# A minibinder against a Theionarchaea swivel domain protein

The target is the aconitase A/isopropylmalate dehydratase small subunit swivel domain-containing protein from unclassified Theionarchaea.

Target sequence: MKVIEGIALKLKDDIDTDMIIPTFALQLSRNPKTFADYAFYHTIPNFKDIPKKILVAGQNFGCGSSREEAVFALIHAGVKAVLAQSFAPIFKRNAFNNALLCVQIDTSPISENDCLQIDIDKKTIFNETQHKMYTFTLSTAEKTLFLQGGLLNLLKTRLK

Starting binder sequence: MRITILEEEFQLFDDEDEPQTFKVRKTVDEDGKIIGEEYEIEMSLEIFRNFASELLDFLENELEGVEYSVEEDEEEGIIRVTIRRNN

Folding the sequences together gives this model.
């Protein structure tokens, strides 16, 4: 059984990849671990230090250019999952290819600071704060990619 | 000798503009031993660029008995990596 726990950080619509990882940060270092220091640099001060590791967003999370560095910034900042009304398709692919869980769900009932439990096997989210349960879909391929640690790790495991 | 083919396909995104699939075909002898493997990965060029360097380095340096090819389907905008191993 795979359960992910965390506190909700509520975000808005149209969180683009430049908001997640600004272009200047990509020019400073190619080391993905450093991207966490610049995650949401212009909009959420000290993002990596905020103990709210389940992002809860609106429409079009990850829009803009298709940059895997945005995914790395979130991962290395300790983000455990992103819940959103919708995702840019390329961002969602980059996320699952790198084992960042993305769940498309109606996020309107979830409030800032809600305590959430995501059950991958049951495909449910329990909001402990509100005592509510939500369901989501996750394809077999998405589940496999997430649990295996991403596309590259899946291939390495299958080929070795 | 009898040979069985086992196939598995993952479709993560079935978007016409940005498809990504992963297919596995295993050839198994009558004793249940895997004697051949073929992997086919399809993705957009944009996604492939994210993984190309690390993937190709892994295929060339960390595995033995593996052949691979990379081809572009320009009409579909898809990169297809085929990986074969005979055991």
């Amino acid at each position: 059984m795979k359960v992910i726990e965390g506190i909700a950080l509520k975000l808005k619509d149209d969180i683009d990849t430049d908001m997640i990882i600004p272009t200047f940060a990509l020019q400073l270092s190619r080391n993905p671990k450093t991207f966490a220091d610049y995650a949401f640099y212009h909009t959420i001060p000290n993002f990596k230090d905020i103990p709210k590791k389940i992002l809860v967003a609106g429409q079009n999370f990850g829009c803009g250019s298709s940059r895997e560095e945005a995914v790395f910034a979130l991962i290395h900042a300790g983000v455990k999952a992103v819940l959103a009304q919708s995702f840019a398709p390329i961002f969602k692919r980059n996320a699952f290819n790198n084992a960042l869980l993305c769940v498309q769900i109606d996020t309107s009932p979830i409030s800032e600071n809600d305590c959430l439990q995501i059950d991958i096997d049951k495909k449910t989210i329990f909001n402990e704060t509100q005592h509510k349960m939500y369901t989501f879909t996750l394809s077999t391929a998405e589940k496999t990619l997430f649990l295996q640690g991403g596309l590259l790790n899946l291939l390495k495991t299958r080929l070795k | 000798m009898r040979i069985t083919i086992l196939e598995e396909e993952f479709q993560l995104f079935d978007d016409e503009d940005e498809p990504q699939t992963f297919k596995v075909r295993k050839t198994v002898d009558e004793d249940g031993k895997i004697i051949g493997e073929e992997y086919e990965i399809e993705m957009s060029l944009e996604i492939f660029r994210n993984f190309a360097s690390e993937l190709l380095d892994f295929l060339e340096n960390e595995l033995e008995g593996v052949e691979y090819s990379v081809e572009e389907d320009e009409e579909e905008g898809i990169i297809r990596v085929t990986i074969r191993r005979n055991n």

All structures and binding effects described here are computed predictions rather than measurements.

## Binder loop and helix near target Arg93 and Leu152

The first variant, p.Asp15Thr, changes a binder loop residue that only grazes target Pro89 and Arg93. Predicted affinity is essentially unchanged. Thr15 gains a hydrogen bond to target Arg93, but among other shifts the salt bridge from binder Glu8 to target Arg158 disappears, so gains and losses may cancel. The starting sequence remains the working design.

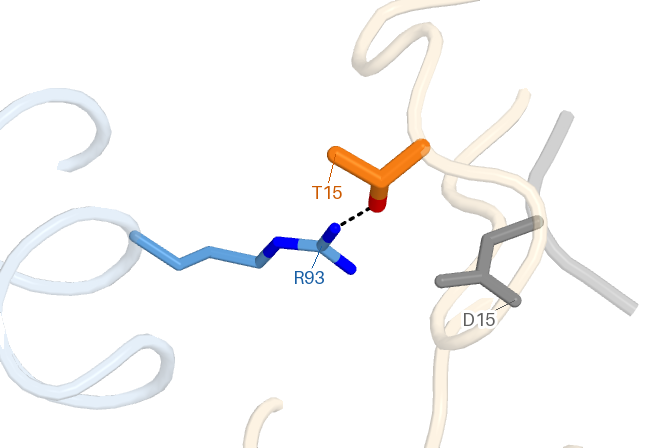
The p.Asp15Thr site beside target Arg93, with the old binder laid onto the new pose, the old side chain in gray, the new one in orange and the target in blue. Dashes in these pictures mark polar contacts in a single prediction; the description keeps to bonds found in a majority of the models.

In the binder helix, p.Phe51Ile replaces a ring that rests on target Leu152. The variant is predicted to bind much more tightly and becomes the working design. Ile51 lies against target Leu151, while binder Phe22 reaches target Leu159 and binder Asp14 hydrogen-bonds to target Ser139. The smaller, branched side chain probably fits this leucine-rich surface better and lets neighboring parts of the binder settle.

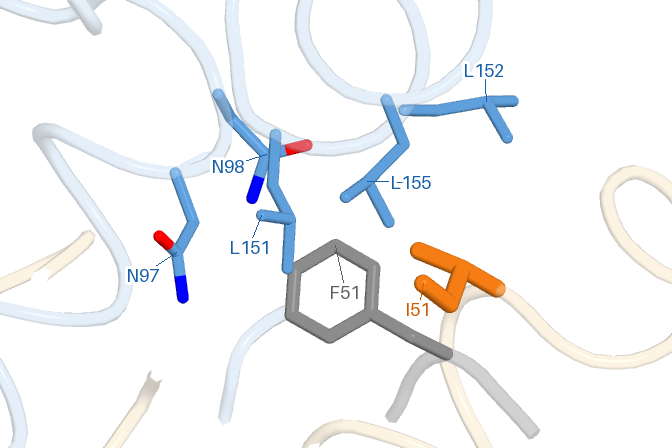
The p.Phe51Ile site with target Asn97, Asn98, Leu151, Leu152 and Leu155.

The pair p.Phe13Tyr + p.Leu59Ile alters a loop residue lying against target Lys92, Arg93 and Phe96, and a helix residue that just brushes target Leu159. Predicted affinity rises, and both substitutions are carried forward. Tyr13 still contacts target Arg93 and Phe96 and adds a hydrogen bond to the Arg93 backbone, while Ile59 stays marginal. A ring that also carries a hydroxyl plausibly suits this partly polar patch, although neither substitution is tested alone.

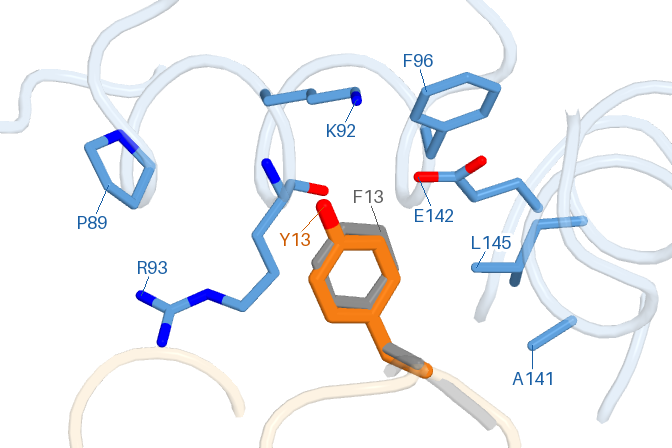
The p.Phe13Tyr site among target residues including Lys92, Arg93, Phe96 and Glu142.

## Contacts along target Leu151 to Lys160

Binder Leu12 reaches from the loop to target Leu151 and Leu154, and p.Leu12Val shortens it. This variant is predicted to bind more weakly and is set aside. Val12 loses both leucines and only skims target Leu145, and the hydrogen bond from binder Asp14 to target Ser139 goes too. Valine seems too short to span the gap to this hydrophobic patch.

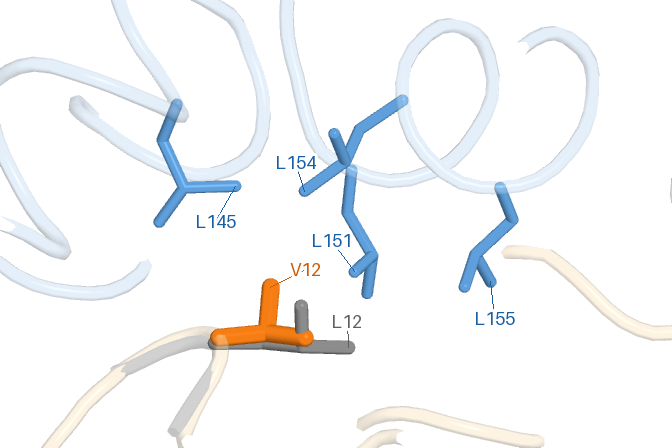
The p.Leu12Val site with target Leu145, Leu151, Leu154 and Leu155.

In p.Phe10Asp + p.Gln20Thr, the binder gives up a first-strand ring that leans on target Arg158 and a loop glutamine that hydrogen-bonds to target Asn97 and touches Leu151. Predicted affinity holds about level, so the working design stays as it is. Asp10 forms a salt bridge with target Arg158, and Thr20 keeps the leucine contact without the hydrogen bond. The new charge pair may offset the lost interactions, or both changes may matter little.

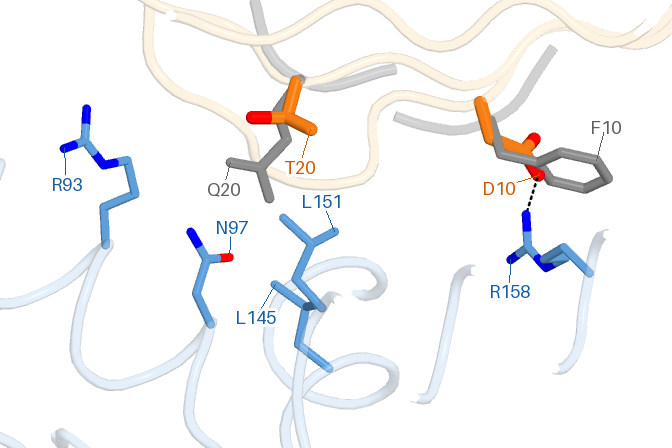
The p.Phe10Asp + p.Gln20Thr sites with target Arg93, Asn97, Leu145, Leu151 and Arg158.

The variant p.Leu12Ile + p.Asn50Lys changes the loop leucine facing target Leu151 and Leu154, along with a helix asparagine that touches and hydrogen-bonds to target Glu68. Predicted affinity falls, and neither substitution is kept. Ile12 contacts target Leu145, Leu151 and Leu154. Lys50 stays against target Glu68 without forming a salt bridge and hydrogen-bonds to target Asn94 instead, while binder Glu46 loses its hydrogen bond to target Ser66. The cost could come from this rearranged polar network or from the different shape of isoleucine.

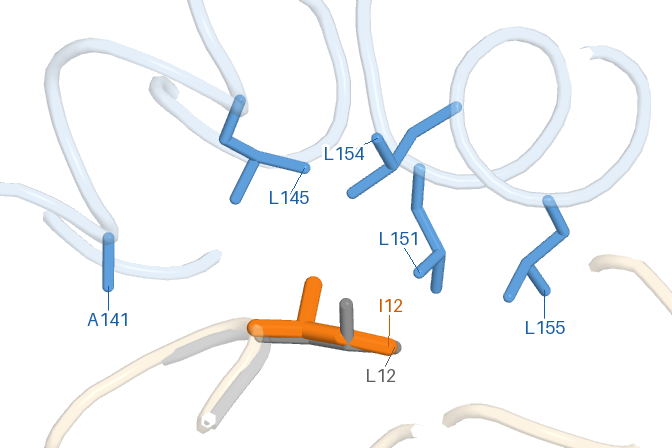
The p.Leu12Ile site with target Ala141, Leu145, Leu151, Leu154 and Leu155.

Phe58 in the binder helix lies across target Lys156, Leu159 and Lys160, and p.Phe58Asn puts a small amide there. Predicted affinity falls sharply, so Phe58 stays. No reliable bound arrangement emerges for the variant, leaving its contacts unknown. The ring probably covers the target leucine and the nonpolar stems of the lysines in a way that asparagine cannot.

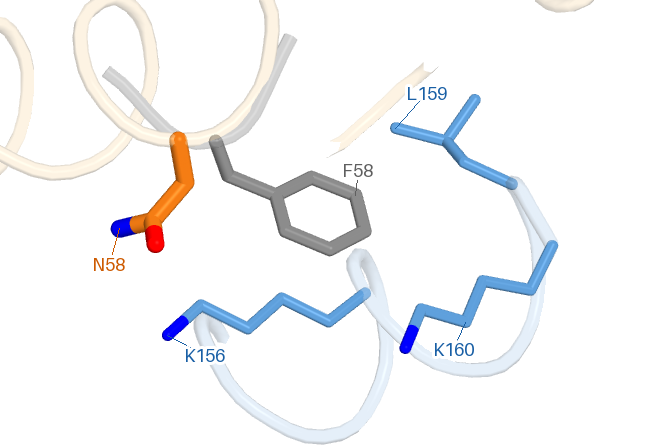
The p.Phe58Asn variant laid onto the earlier design's pose, beside target Lys156, Leu159 and Lys160.

On the first binder strand, p.Phe10Leu exchanges the ring resting on target Arg158 for an aliphatic side chain. The result is predicted to bind more tightly and becomes the working design. Leu10 still meets target Arg158, which regains its salt bridge with binder Glu8, and binder Gln20 adds a hydrogen bond to target Arg93. Leucine may leave Arg158 more room to pair with the glutamate. The gain comes even though binder Tyr13 loses target Phe96 and binder Asp14 moves near the like charge of target Glu142.

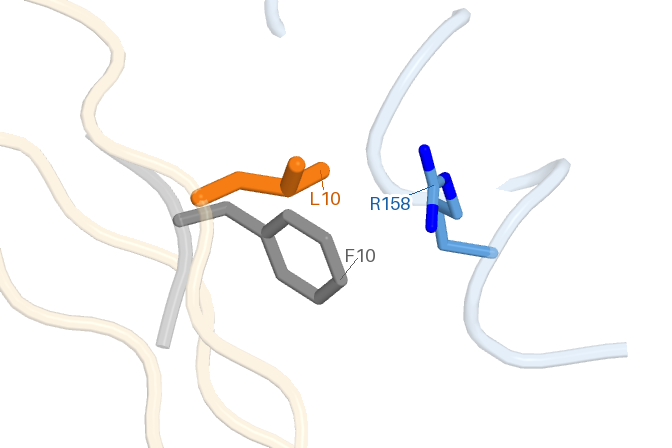
The p.Phe10Leu site next to target Arg158.

## Around target Arg93 and the target's C-terminus

The loop substitutions p.Glu18Lys + p.Pro19Val replace a glutamate that forms a salt bridge with target Arg93 and a proline that scarcely reaches the same arginine. The variant is predicted to bind more weakly and is dropped. Lys18 makes only glancing contact with the arginine, and Val19 has no stable target partner. Charge reversal is a plausible cause, but losing the proline may also loosen the loop, and the two effects cannot be separated here.

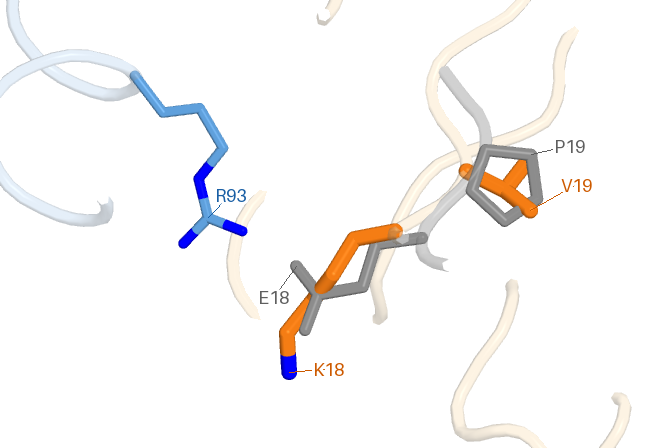
The p.Glu18Lys + p.Pro19Val sites near target Arg93.

With p.Phe58Asp, an acid takes the place of the binder ring spanning target Lys156, Leu159 and Lys160. Binding is predicted to be far weaker, and the working design is unchanged. The variant cannot be placed on the target with confidence. Although the target lysines offer opposite charges, any attraction apparently fails to make up for the ring's broad packing surface.

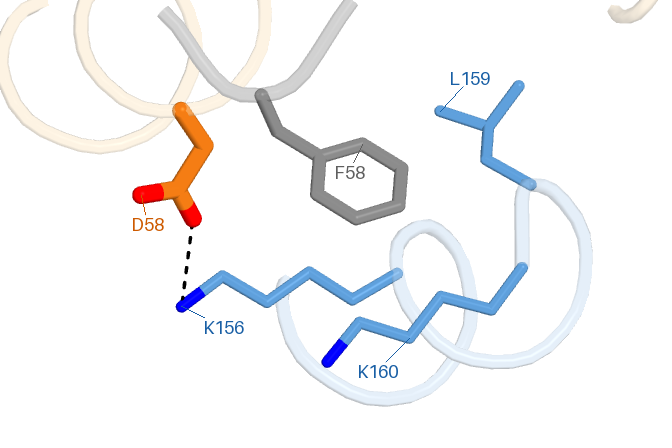
The p.Phe58Asp site with target Lys156, Leu159 and Lys160.

The combination p.Glu8Gln + p.Gln20Phe changes the strand glutamate paired with target Arg158, together with the loop glutamine that hydrogen-bonds to target Arg93 and Asn97 and touches Leu151. Predicted affinity falls steeply, and both are discarded. Gln8 makes no lasting target contact, while Phe20 lies against target Leu151 and Leu155 without either hydrogen bond. Binder Ile51 also loses target Leu152. The missing salt bridge and a bulky ring that disturbs nearby packing may both contribute.

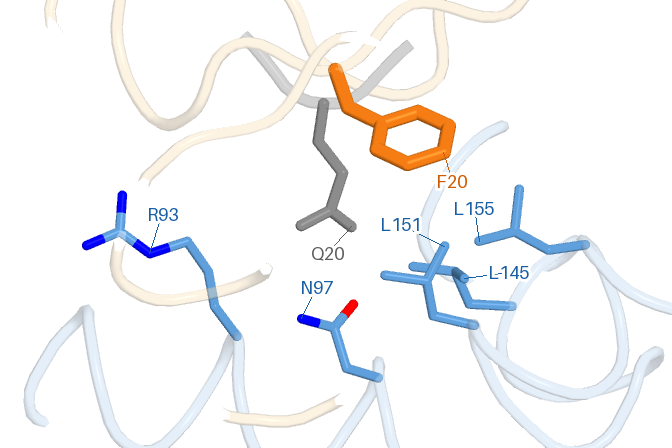
The p.Gln20Phe site with target Arg93, Asn97, Leu145, Leu151 and Leu155.

At the same loop position, p.Gln20Gly removes the side chain that contacts target Arg93, Asn97 and Leu151. Predicted affinity is about the same, and the working design keeps Gln20. Gly20 has no consistent target contact, but binder Tyr13 now touches and hydrogen-bonds to target Asn97, and binder Leu12 shifts from target Leu154 to Leu151. The glutamine's contacts appear dispensable, perhaps because its neighbors can take over.

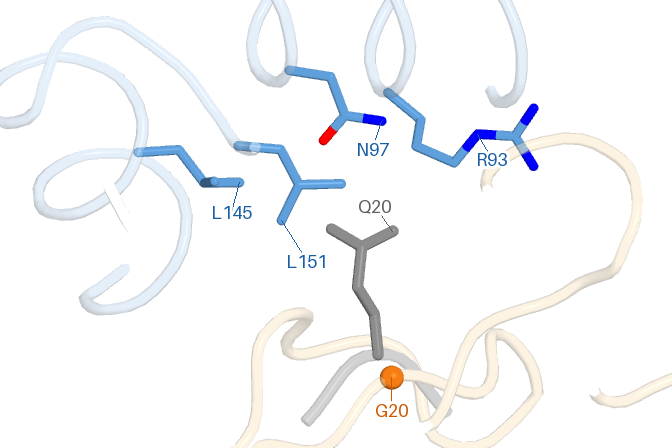
The p.Gln20Gly site with target Arg93, Asn97, Leu145 and Leu151.

Binder Pro19 only brushes target Arg93, and p.Pro19Trp puts a large aromatic residue in its place. This variant is predicted to bind much more weakly and is not kept. Trp19 finds no steady partner, and hydrogen bonds from binder Asp14 to target Ser139 and from binder Gln20 to target Arg93 disappear. Contacts at position 19 itself do not explain so large a loss. Proline may hold the loop in shape, which would also fit the earlier variant containing Val19.

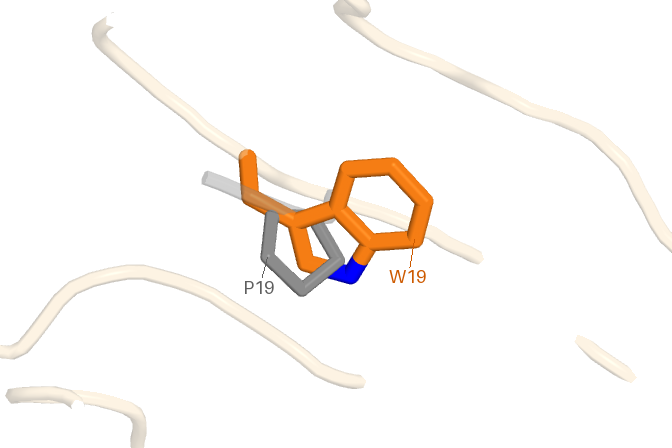
The p.Pro19Trp site, with no target residue close enough to be drawn.

## Binder helix, loop and first strand

The substitution p.Phe58Ile puts a branched hydrophobic residue where the binder ring meets target Lys156, Leu159 and Lys160. Predicted affinity falls by a wide margin, so the phenylalanine is retained. Ile58 contacts target Leu152 and Lys156 but not Leu159 or Lys160, and binder Ile51 loses target Leu152. Hydrophobicity alone seems insufficient: together with the asparagine and aspartate variants, this suggests that the site needs the ring's reach and flat face.

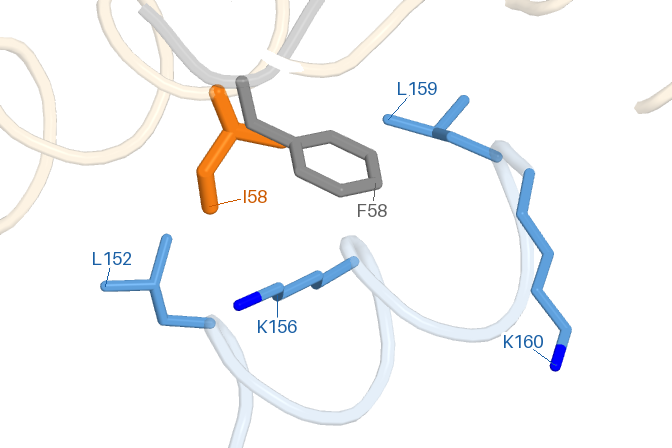
The p.Phe58Ile site with target Leu152, Lys156, Leu159 and Lys160.

In the binder loop, p.Tyr13Pro replaces the tyrosine lying against target Arg93. The variant is predicted to bind far more weakly and is set aside. Pro13 still touches the arginine, but binder Asp14 and Gln20 lose their hydrogen bonds to target Ser139 and Arg93, respectively, and binder Ile51 parts from target Leu152. Proline's restricted backbone probably reshapes the loop, in addition to removing the aromatic surface.

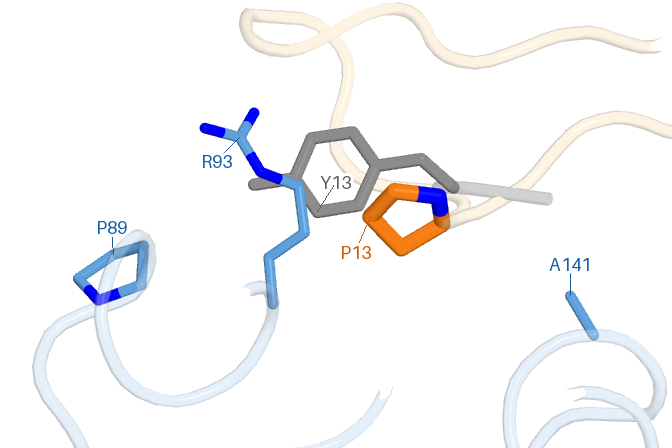
The p.Tyr13Pro site with target Pro89, Arg93 and Ala141.

Binder Glu8 forms a salt bridge with target Arg158, and p.Glu8Pro changes this strand position alone. Predicted affinity falls, and Glu8 stays. Pro8 has no stable contact with the target, and binder Phe22 loses target Leu155. The result is consistent with a useful salt bridge, though proline also lacks a backbone amide hydrogen and may distort the strand.

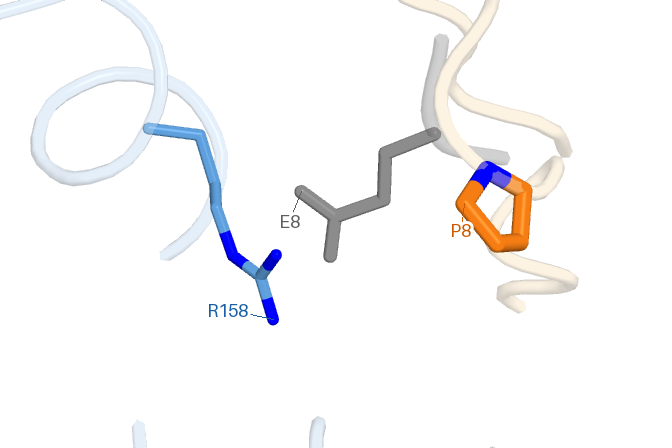
The p.Glu8Pro site near target Arg158.

In the binder helix, p.Glu54Val replaces a glutamate that rests against target Leu152. Binding is predicted to be much weaker, and the substitution is not adopted. The modelled complex is too uncertain for its contacts to explain why. Glutamate may lay its long stem on the leucine while keeping its charge exposed, whereas valine is shorter and less favorable in a helix.

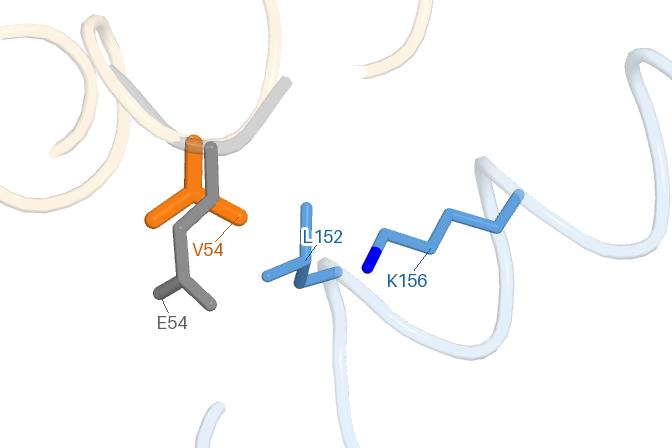
The p.Glu54Val variant laid onto the earlier design's pose, beside target Leu152 and Lys156.

## The whole interface

The best design overall carries p.Phe10Leu + p.Phe13Tyr + p.Phe51Ile + p.Leu59Ile. It is predicted to bind much more tightly than the starting binder, and its interface is modelled with confidence.

Final binder sequence: MRITILEEELQLYDDEDEPQTFKVRKTVDEDGKIIGEEYEIEMSLEIFRNIASELLDFIENELEGVEYSVEEDEEEGIIRVTIRRNN

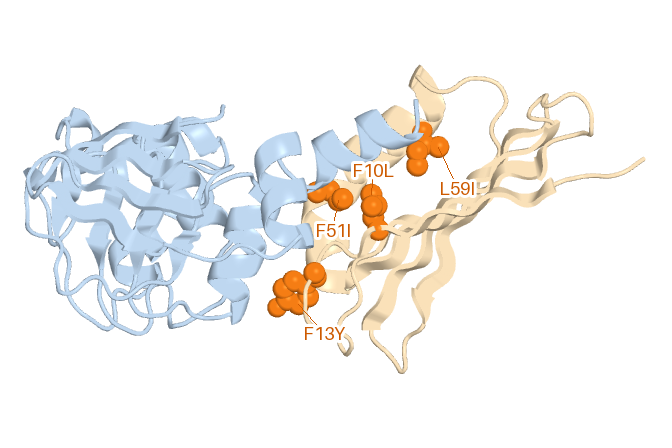
The whole final complex, with the target in pale blue, the binder in pale orange and the side chains that differ from the start as orange spheres.

The predictions favor a binder that covers target Leu151, Leu152, Leu154, Leu155 and Leu159 with hydrophobic side chains of closely matched size. On the binder, that means isoleucine rather than phenylalanine at 51, which gives the largest predicted gain, an aromatic ring at 58, and the reach of leucine at 12. Glutamate is preferred to valine at 54. Binder Phe22, Tyr39, Ile41, Leu55, Leu63 and Ile83 complete this surface but are not varied.

At target Arg158, the predictions favor binder Leu10 for packing alongside Glu8 for a salt bridge. At target Arg93, they favor a binder loop with an aromatic residue at 13 and proline at 19. Support for tyrosine over phenylalanine at 13, and for binder Glu18, Asn50 and Ile59, comes only from paired substitutions. Binder positions 15 and 20 are more forgiving, accepting threonine and glycine, respectively, with little predicted change.

The changes to avoid, by these predictions, are smaller side chains at binder positions 12 and 58, valine at 54, proline at 8 or 13, and replacement of Pro19. Lysine at 18 or 50 and phenylalanine at 20 are also suspect, though none is tested alone. An added hydrogen bond or salt bridge does not reliably raise predicted affinity, and side-chain fit and loop shape appear to matter more.